Client: The target is a histidine phosphatase family protein from Burkholderiales: MTLLMARHGQTDLNIDERWQGRTDAPLNATGFAQAEQLALVLPGGIDALVVSPMLRARQTAEPMVRALGLVTRFDADFRERDFGIFEGLTAEDAAQQFPELAARNVAYRWDEEPPGAEPTRVVVDRVARGLQRLRETHDGQTVLLVSHGFVVRCLRHLIDGVSEADFFAVARIANGSFLTRVVA

The starting minibinder is: MTDLEKSKMYKKKHKEVKAKYDEDVKKNGESLKKQKKLIDELDELFKLMIYYKRKYYGPEYEFMEPEK

In silico complex, binder last:
């Protein structure tokens, strides 16, 4: 299976540098422009379009639906991480409101998370289940997945073998861009 | 100017252009075609803001900015 892993276009929470996991923010104007451009640069031969049910991912997929003529398939296992009480905060806000949590850098740990957030391992496990479904359903095919930043980290760990120690150190994928991997 | 000060300057310029974008939408209606020049400018200013922020913090940037 060939997997194209796209990150949704920009939202205003991206501009404001705020956590947005379960927060269902729409694309901003730049994000819609990114979605149109992404559809223009996709390779040919895409057999399936799988999309996170989050609004920003659905909106990013809209130009791709028009370009590819594929039916969108939603998979909730590719939703962004729930960041709990950090949702909507900047790093500065978190440092001011929750200084001890921010000092431990809890959003970037395997063994800890913001209160109410999904633990890192929980997100990895559900993304692994989603990835396994893609492998079973689309063997020998090319799949476009429209998802989120943390989910792409999980996929890098699962596909590329990025270690737990390096999990958060890998550079982020930009809004409206994608990576390609051959998944055995 | 430090790279962090440059990043903050581009964030401020982005806010100024966003105000022009909002005014143009109010006058002319919203579409990607009508606001293309302003949208391209907003995208460029955000990229510059991030570029200088990454340059200032180096590898630590990946542990500092919220996931989205």
């Amino acid at each position: 299976m060939t997997l194209l892993m796209a990150r949704h276009g920009q939202t205003d929470l991206n501009i404001d540098e705020r956590w947005q996991g379960r927060t269902d923010a729409p694309l901003n104007a730049t994000g819609f422009a990114q979605a149109e451009q992404l559809a223009l640069v996709l390779p040919g031969g895409i057999d399936a379009l799988v999309v996170s049910p989050m609004l920003r991912a659905r909106q990013t997929a809209e130009p791709m639906v028009r370009a590819l003529g594929l039916v969108t398939r939603f998979d909730a296992d590719f939703r962004e991480r729930d960041f709990g009480i950090f949702e909507g905060l900047t790093a500065e806000d978190a440092a001011q409101q929750f200084p001890e949590l921010a000092a431990r850098n809890v959003a970037y740990r395997w063994d800890e998370e913001p209160p109410g957030a999904e633990p890192t391992r929980v997100v990895v496990d559900r993304v692994a289940r989603g990835l396994q479904r893609l492998r079973e359903t689309h063997d020998g095919q090319t799949v476009l997945l429209v998802s989120h930043g943390f989910v792409v980290r999980c996929l890098r760990h699962l596909i590329d073998g990025v270690s737990e120690a390096d999990f958060f150190a890998v550079a982020r994928i930009a809004n409206g861009s994608f990576l390609t991997r051959v998944v055995a | 100017m430090t790279d962090l000060e440059k990043s903050k300057m581009y964030k401020k310029k982005h806010k100024e252009v966003k105000a022009k974008y909002d005014e143009d939408v109010k006058k002319n209606g919203e579409s990607l075609k009508k606001q293309k020049k302003l949208i391209d400018e907003l995208d460029e200013l955000f990229k510059l803001m991030i570029y200088y922020k990454r340059k200032y913090y180096g590898p630590e940037y990946e542990f500092m900015e919220p996931e989205k």

Consultant: Every structure and binding effect here is inferred by computation, not measured.

Client: In the first round, how would you characterise the impact of the binder change F46D on the bound state?

Consultant: It is predicted to be greatly destabilised, so the start remains the working design. F46, in the binder's second helix, rests against target I15, whereas the variant has no reliable placement. Aspartate probably puts a charge where a nonpolar surface belongs.

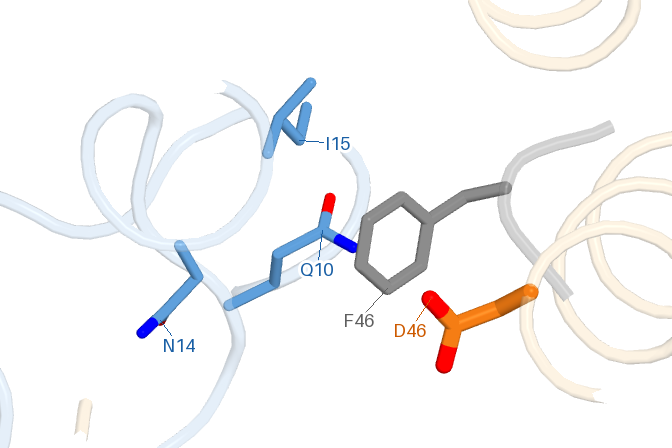
F46D, with the old side chain gray, the new one orange, and target Q10, N14 and I15 blue. Each close-up shows one of several predicted models, with close polar atoms joined by dashes; the text follows the consensus of the predictions, so the two can differ.

Client: Would F46V, R54D, F63W and E67T together be a gain or a loss for binding?

Consultant: A large predicted loss. In the working design, F63 lies against target F168 and A169, and E67 forms salt bridges with target R153 and R172. Threonine cannot supply that charge, but the variant's geometry is uncertain and no single change can be blamed.

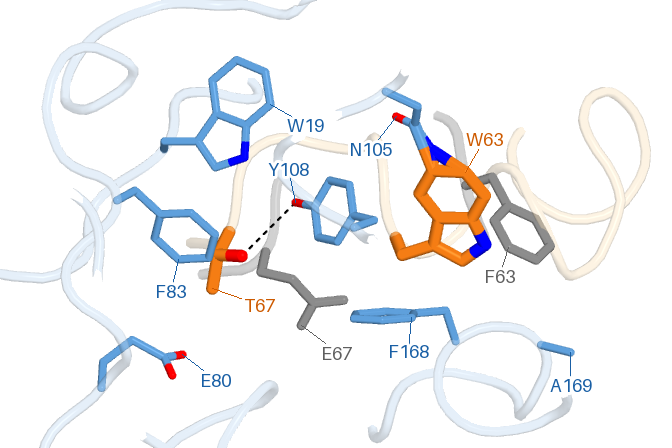
E67T and F63W, with target F83, Y108, F168 and A169.

Client: If R54I were adopted, would it be worth keeping?

Consultant: No, predicted binding declines. R54, in the second helix, only grazes target R172, and the variant cannot be placed with confidence. The contacts don't explain this result.

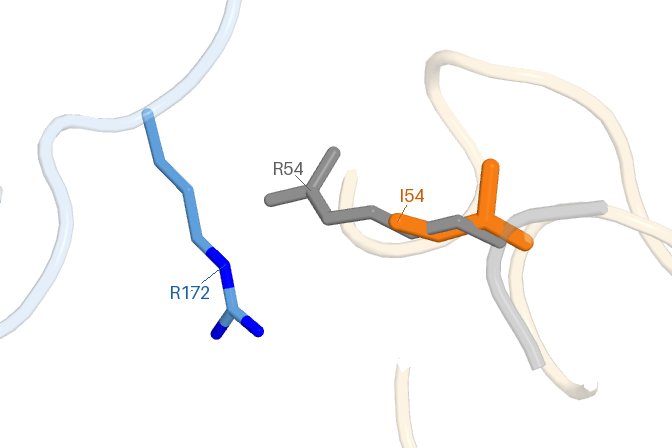
R54I, with target R172.

Client: What does E62M do to the strength of the complex?

Consultant: It is expected to weaken it. E62, in the third helix, pairs with target R153 and R172, touches A171 and shares backbone hydrogen bonds with R172. No clear bound arrangement emerges with methionine, plausibly because a neutral side chain leaves those arginines without this partner.

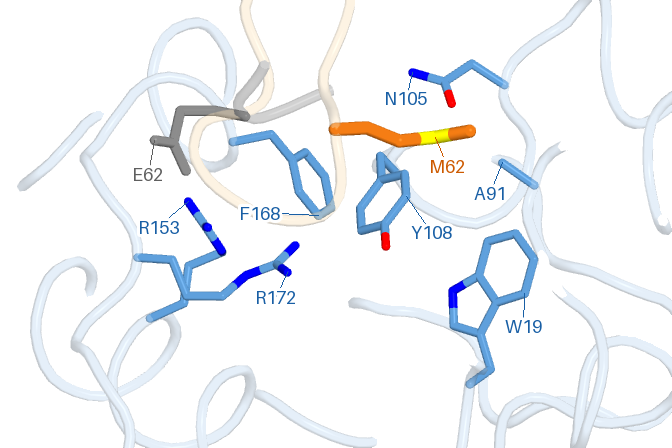
E62M, with target Y108, R153 and R172.

Client: How do I39V, F46I, E62W and E67F affect the bound state?

Consultant: They sharply destabilise it in the prediction, leaving no dependable structure. The side chains meeting target A29 and I15 shrink, and both glutamates facing target R153 and R172 become aromatic. Lost charge pairing may contribute, though the effects can't be separated.

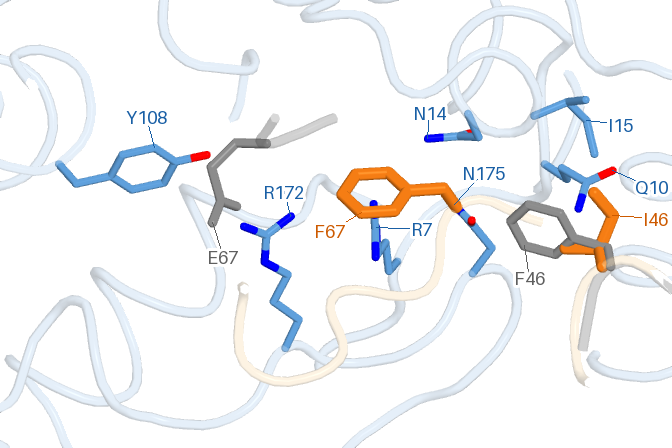
E67F and F46I laid onto the working design's pose, with target R7, I15 and R172.

Client: Would H14Y, D24E, F46Y and K68D be a gain or a loss?

Consultant: A heavy computed loss, with the new contacts uncertain. Binder H14 and F46 both lean on target I15, which may accommodate tyrosines poorly. D24 has no lasting contact, while the terminal K68 touches target N14 and hydrogen-bonds through its backbone to target R7.

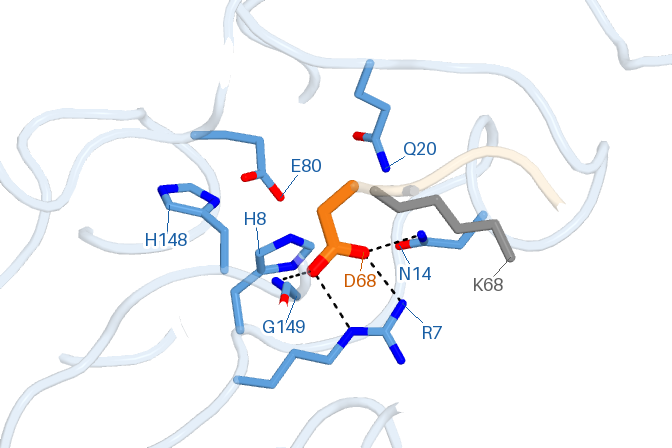
K68D, with target R7, N14, Q20 and E80.

Client: Would H14L, M49I, E62D and K68Y be worth keeping?

Consultant: No, modelled binding declines and the placement is unreliable. The changes affect binder contacts with target I15 and N14, plus a marginal one with E17. Aspartate keeps the charge at position 62 but may be too short for the target's arginines, a guess this combination cannot settle.

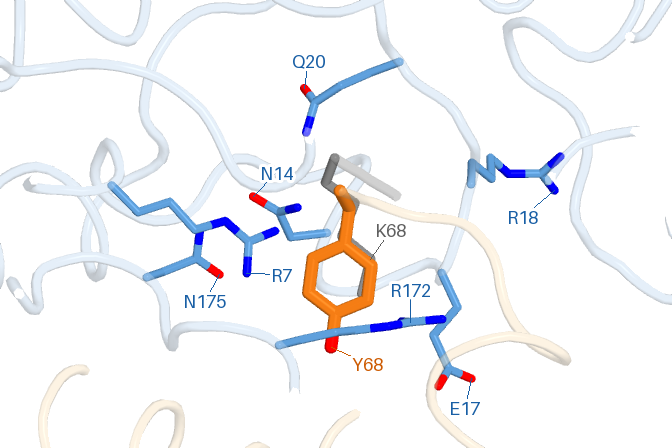
K68Y, with target R7, N14 and R172.

Client: What does K68N do to the strength of the complex?

Consultant: It is predicted to strengthen it greatly, and this becomes the working design. The lysine sits near target R172, positive against positive. Asparagine keeps the backbone bond to target R7, hydrogen-bonds to the backbones of R18 and Q20, nestles against W19 and Q20, and adds a backbone bond with G149. A small neutral amide seems to suit this polar site while relieving repulsion. Elsewhere, binder F63 gains contact with target Y108, although E67 loses some packing.

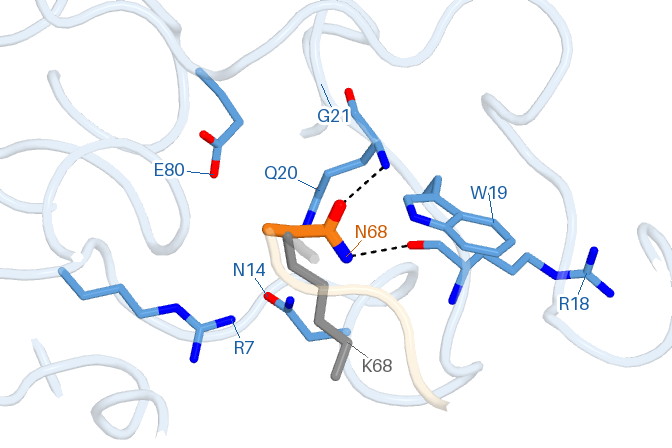
K68N, with target R7, R18, W19 and Q20.

Client: What is the impact of E65D on the bound state?

Consultant: It is stabilised in the prediction, so D65 is carried forward. Either acid in this tail position lies near the negative target E17 and makes backbone hydrogen bonds to target Y108 and R172. The unchanged contacts leave the gain unexplained.

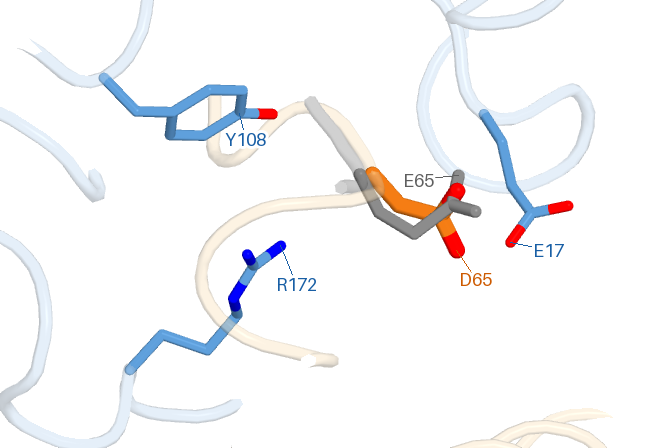
E65D, with target E17, Y108 and R172.

Client: On this working design, would R54I be a gain or a loss?

Consultant: A large predicted loss. Isoleucine removes a like charge near target R172, and binder D65 gains a salt bridge to that arginine. However, binder K11 loses its bridge to target E17, and E62 loses its contact with target A171 and a backbone bond to R172. R54 may help position other binder residues.

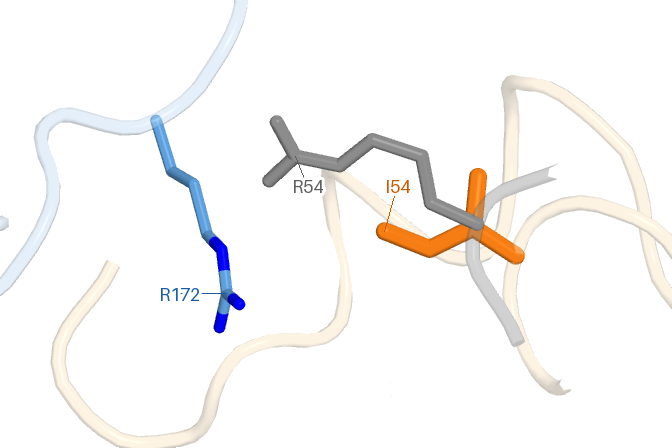
R54I, with target R172.

Client: If L42Y were adopted, would it be worth keeping?

Consultant: No, expected binding falls steeply, with no trustworthy placement. L42, in the second helix, just brushes target T30, so perhaps there is too little room for a tyrosine ring.

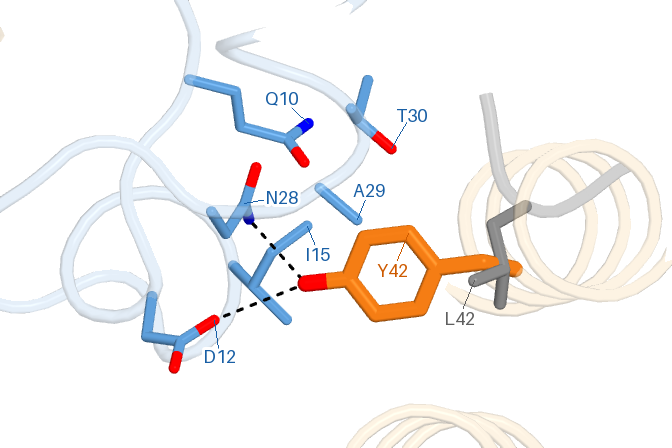
L42Y, with target I15, A29 and T30.

Client: What do L32F, L42Y, D65P and E67D do to the complex?

Consultant: They severely weaken the modelled complex and leave its geometry unclear. L42Y is already unfavourable alone. In addition, proline could distort the backbone that bonds to target Y108 and R172, and a shorter acid at 67 might miss target R153.

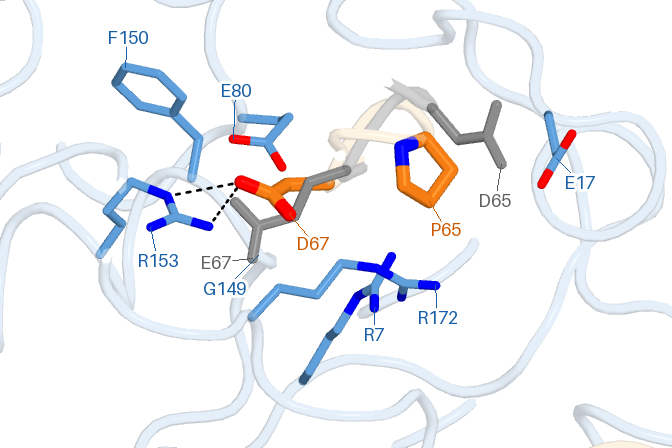
E67D and D65P, with target E17, R153 and R172.

Client: How would you characterise the impact of E30K, F63T, D65F and E67Q?

Consultant: The bound state is predicted to be stabilised, and all four enter the working design. F65 lies against target E17, replacing an acid that probably repels it. Q67 exchanges the salt bridge to target R153 for a hydrogen bond to the backbone of N14, while its own backbone bonds to R7 and R172. T63 keeps contact with target Y108 and F168, loses A169 and adds a backbone bond to N105. K30 makes no steady contact. The credit belongs to the set.

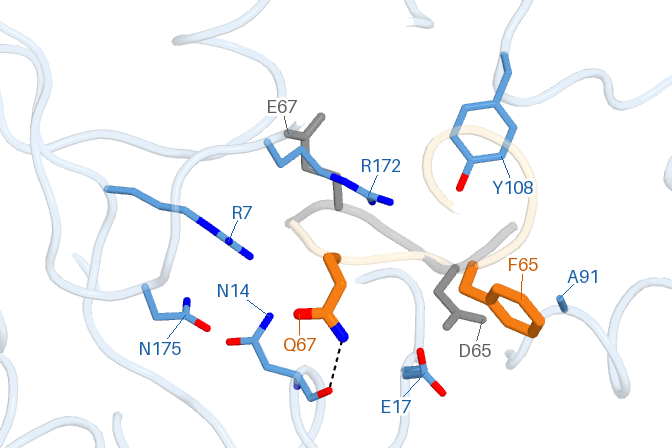
E67Q and D65F, with target R7, N14, E17 and R172.

Client: Would L32V be a gain or a loss?

Consultant: A predicted loss. From the loop between the binder's first two helices, leucine reaches target F32 and A33. Valine loses both contacts, presumably because it is too short.

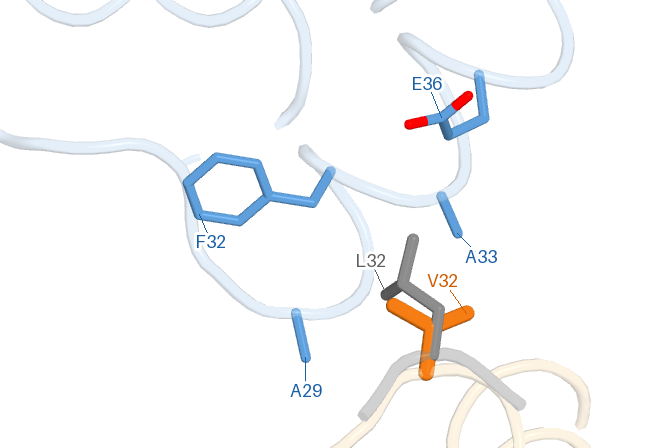
L32V, with target F32 and A33.

Client: Would H14N, E41Q, E60K and Q67E be worth keeping?

Consultant: No, computed binding declines. Asparagine at binder position 14 scarcely reaches target I15, which the histidine ring rests on. E67 regains the bridge to target R153 but gives up the bond to target N14, and binder N68 loses backbone bonds to target N14 and Q20. Positions 41 and 60 stay off the interface. The losses apparently outweigh the tail's new contacts.

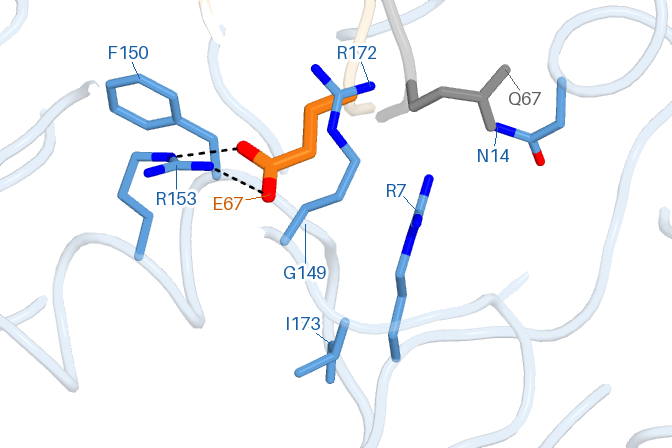
Q67E, with target R7, N14, R153 and R172.

Client: What do V17A, A19P, Q35I and Q67E do to the strength of the complex?

Consultant: They are expected to weaken it greatly. The first three positions have no steady target contact, but proline may disrupt the first helix. That would fit binder Y21 coming away from target A29, and L32 from target F32 and A33. E67 again trades hydrogen bonds for the bridge to target R153, so the cause isn't isolated.

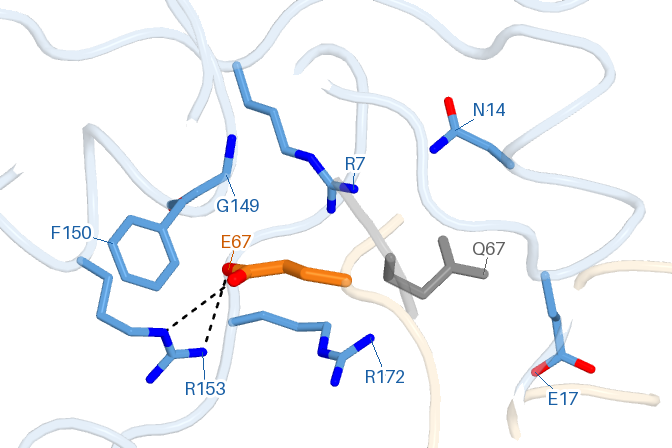
Q67E, with target N14, G149, R153 and R172.

Client: How does P66M affect the bound state?

Consultant: It is destabilised in the prediction, so P66 stays. Proline fits against target E17, R18 and W19, whereas methionine lies against target R172 and makes a backbone bond to Y108. Binder Q67 and N68 both lose bonds to target N14, suggesting that proline's rigid ring holds the tail in position.

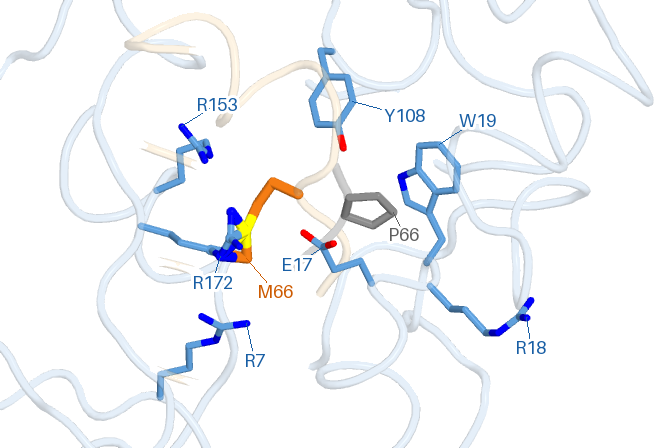
P66M, with target E17, R18, W19, Y108 and R172.

Client: Which design ranks highest overall?

Consultant: The one carrying E30K, F63T, E65F, E67Q and K68N, predicted to bind far better than the start: MTDLEKSKMYKKKHKEVKAKYDEDVKKNGKSLKKQKKLIDELDELFKLMIYYKRKYYGPEYETMFPQN

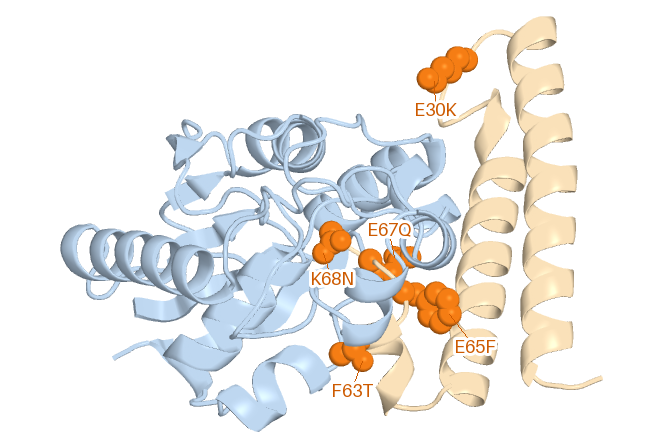
The final complex, with the target pale blue, the binder pale orange and side chains that differ from the start as orange spheres.

Client: What does this target want from a binder?

Consultant: The predictions favour an uncharged, hydrogen-bonding tail. The clearest preference is asparagine at 68, with proline at 66 against target E17, R18 and W19. Threonine at 63, phenylalanine at 65 and glutamine at 67 are supported only as a group. Negative charge is favoured at 62, where glutamate meets target R153 and R172. Nonpolar contacts call for phenylalanine at 46, beside target I15, and a side chain with leucine's reach at 32.

The predictions argue against aspartate at 46, tyrosine at 42, lysine at 68 and, less certainly, proline within the first helix. They also favour keeping arginine at 54, however marginal its direct contact looks.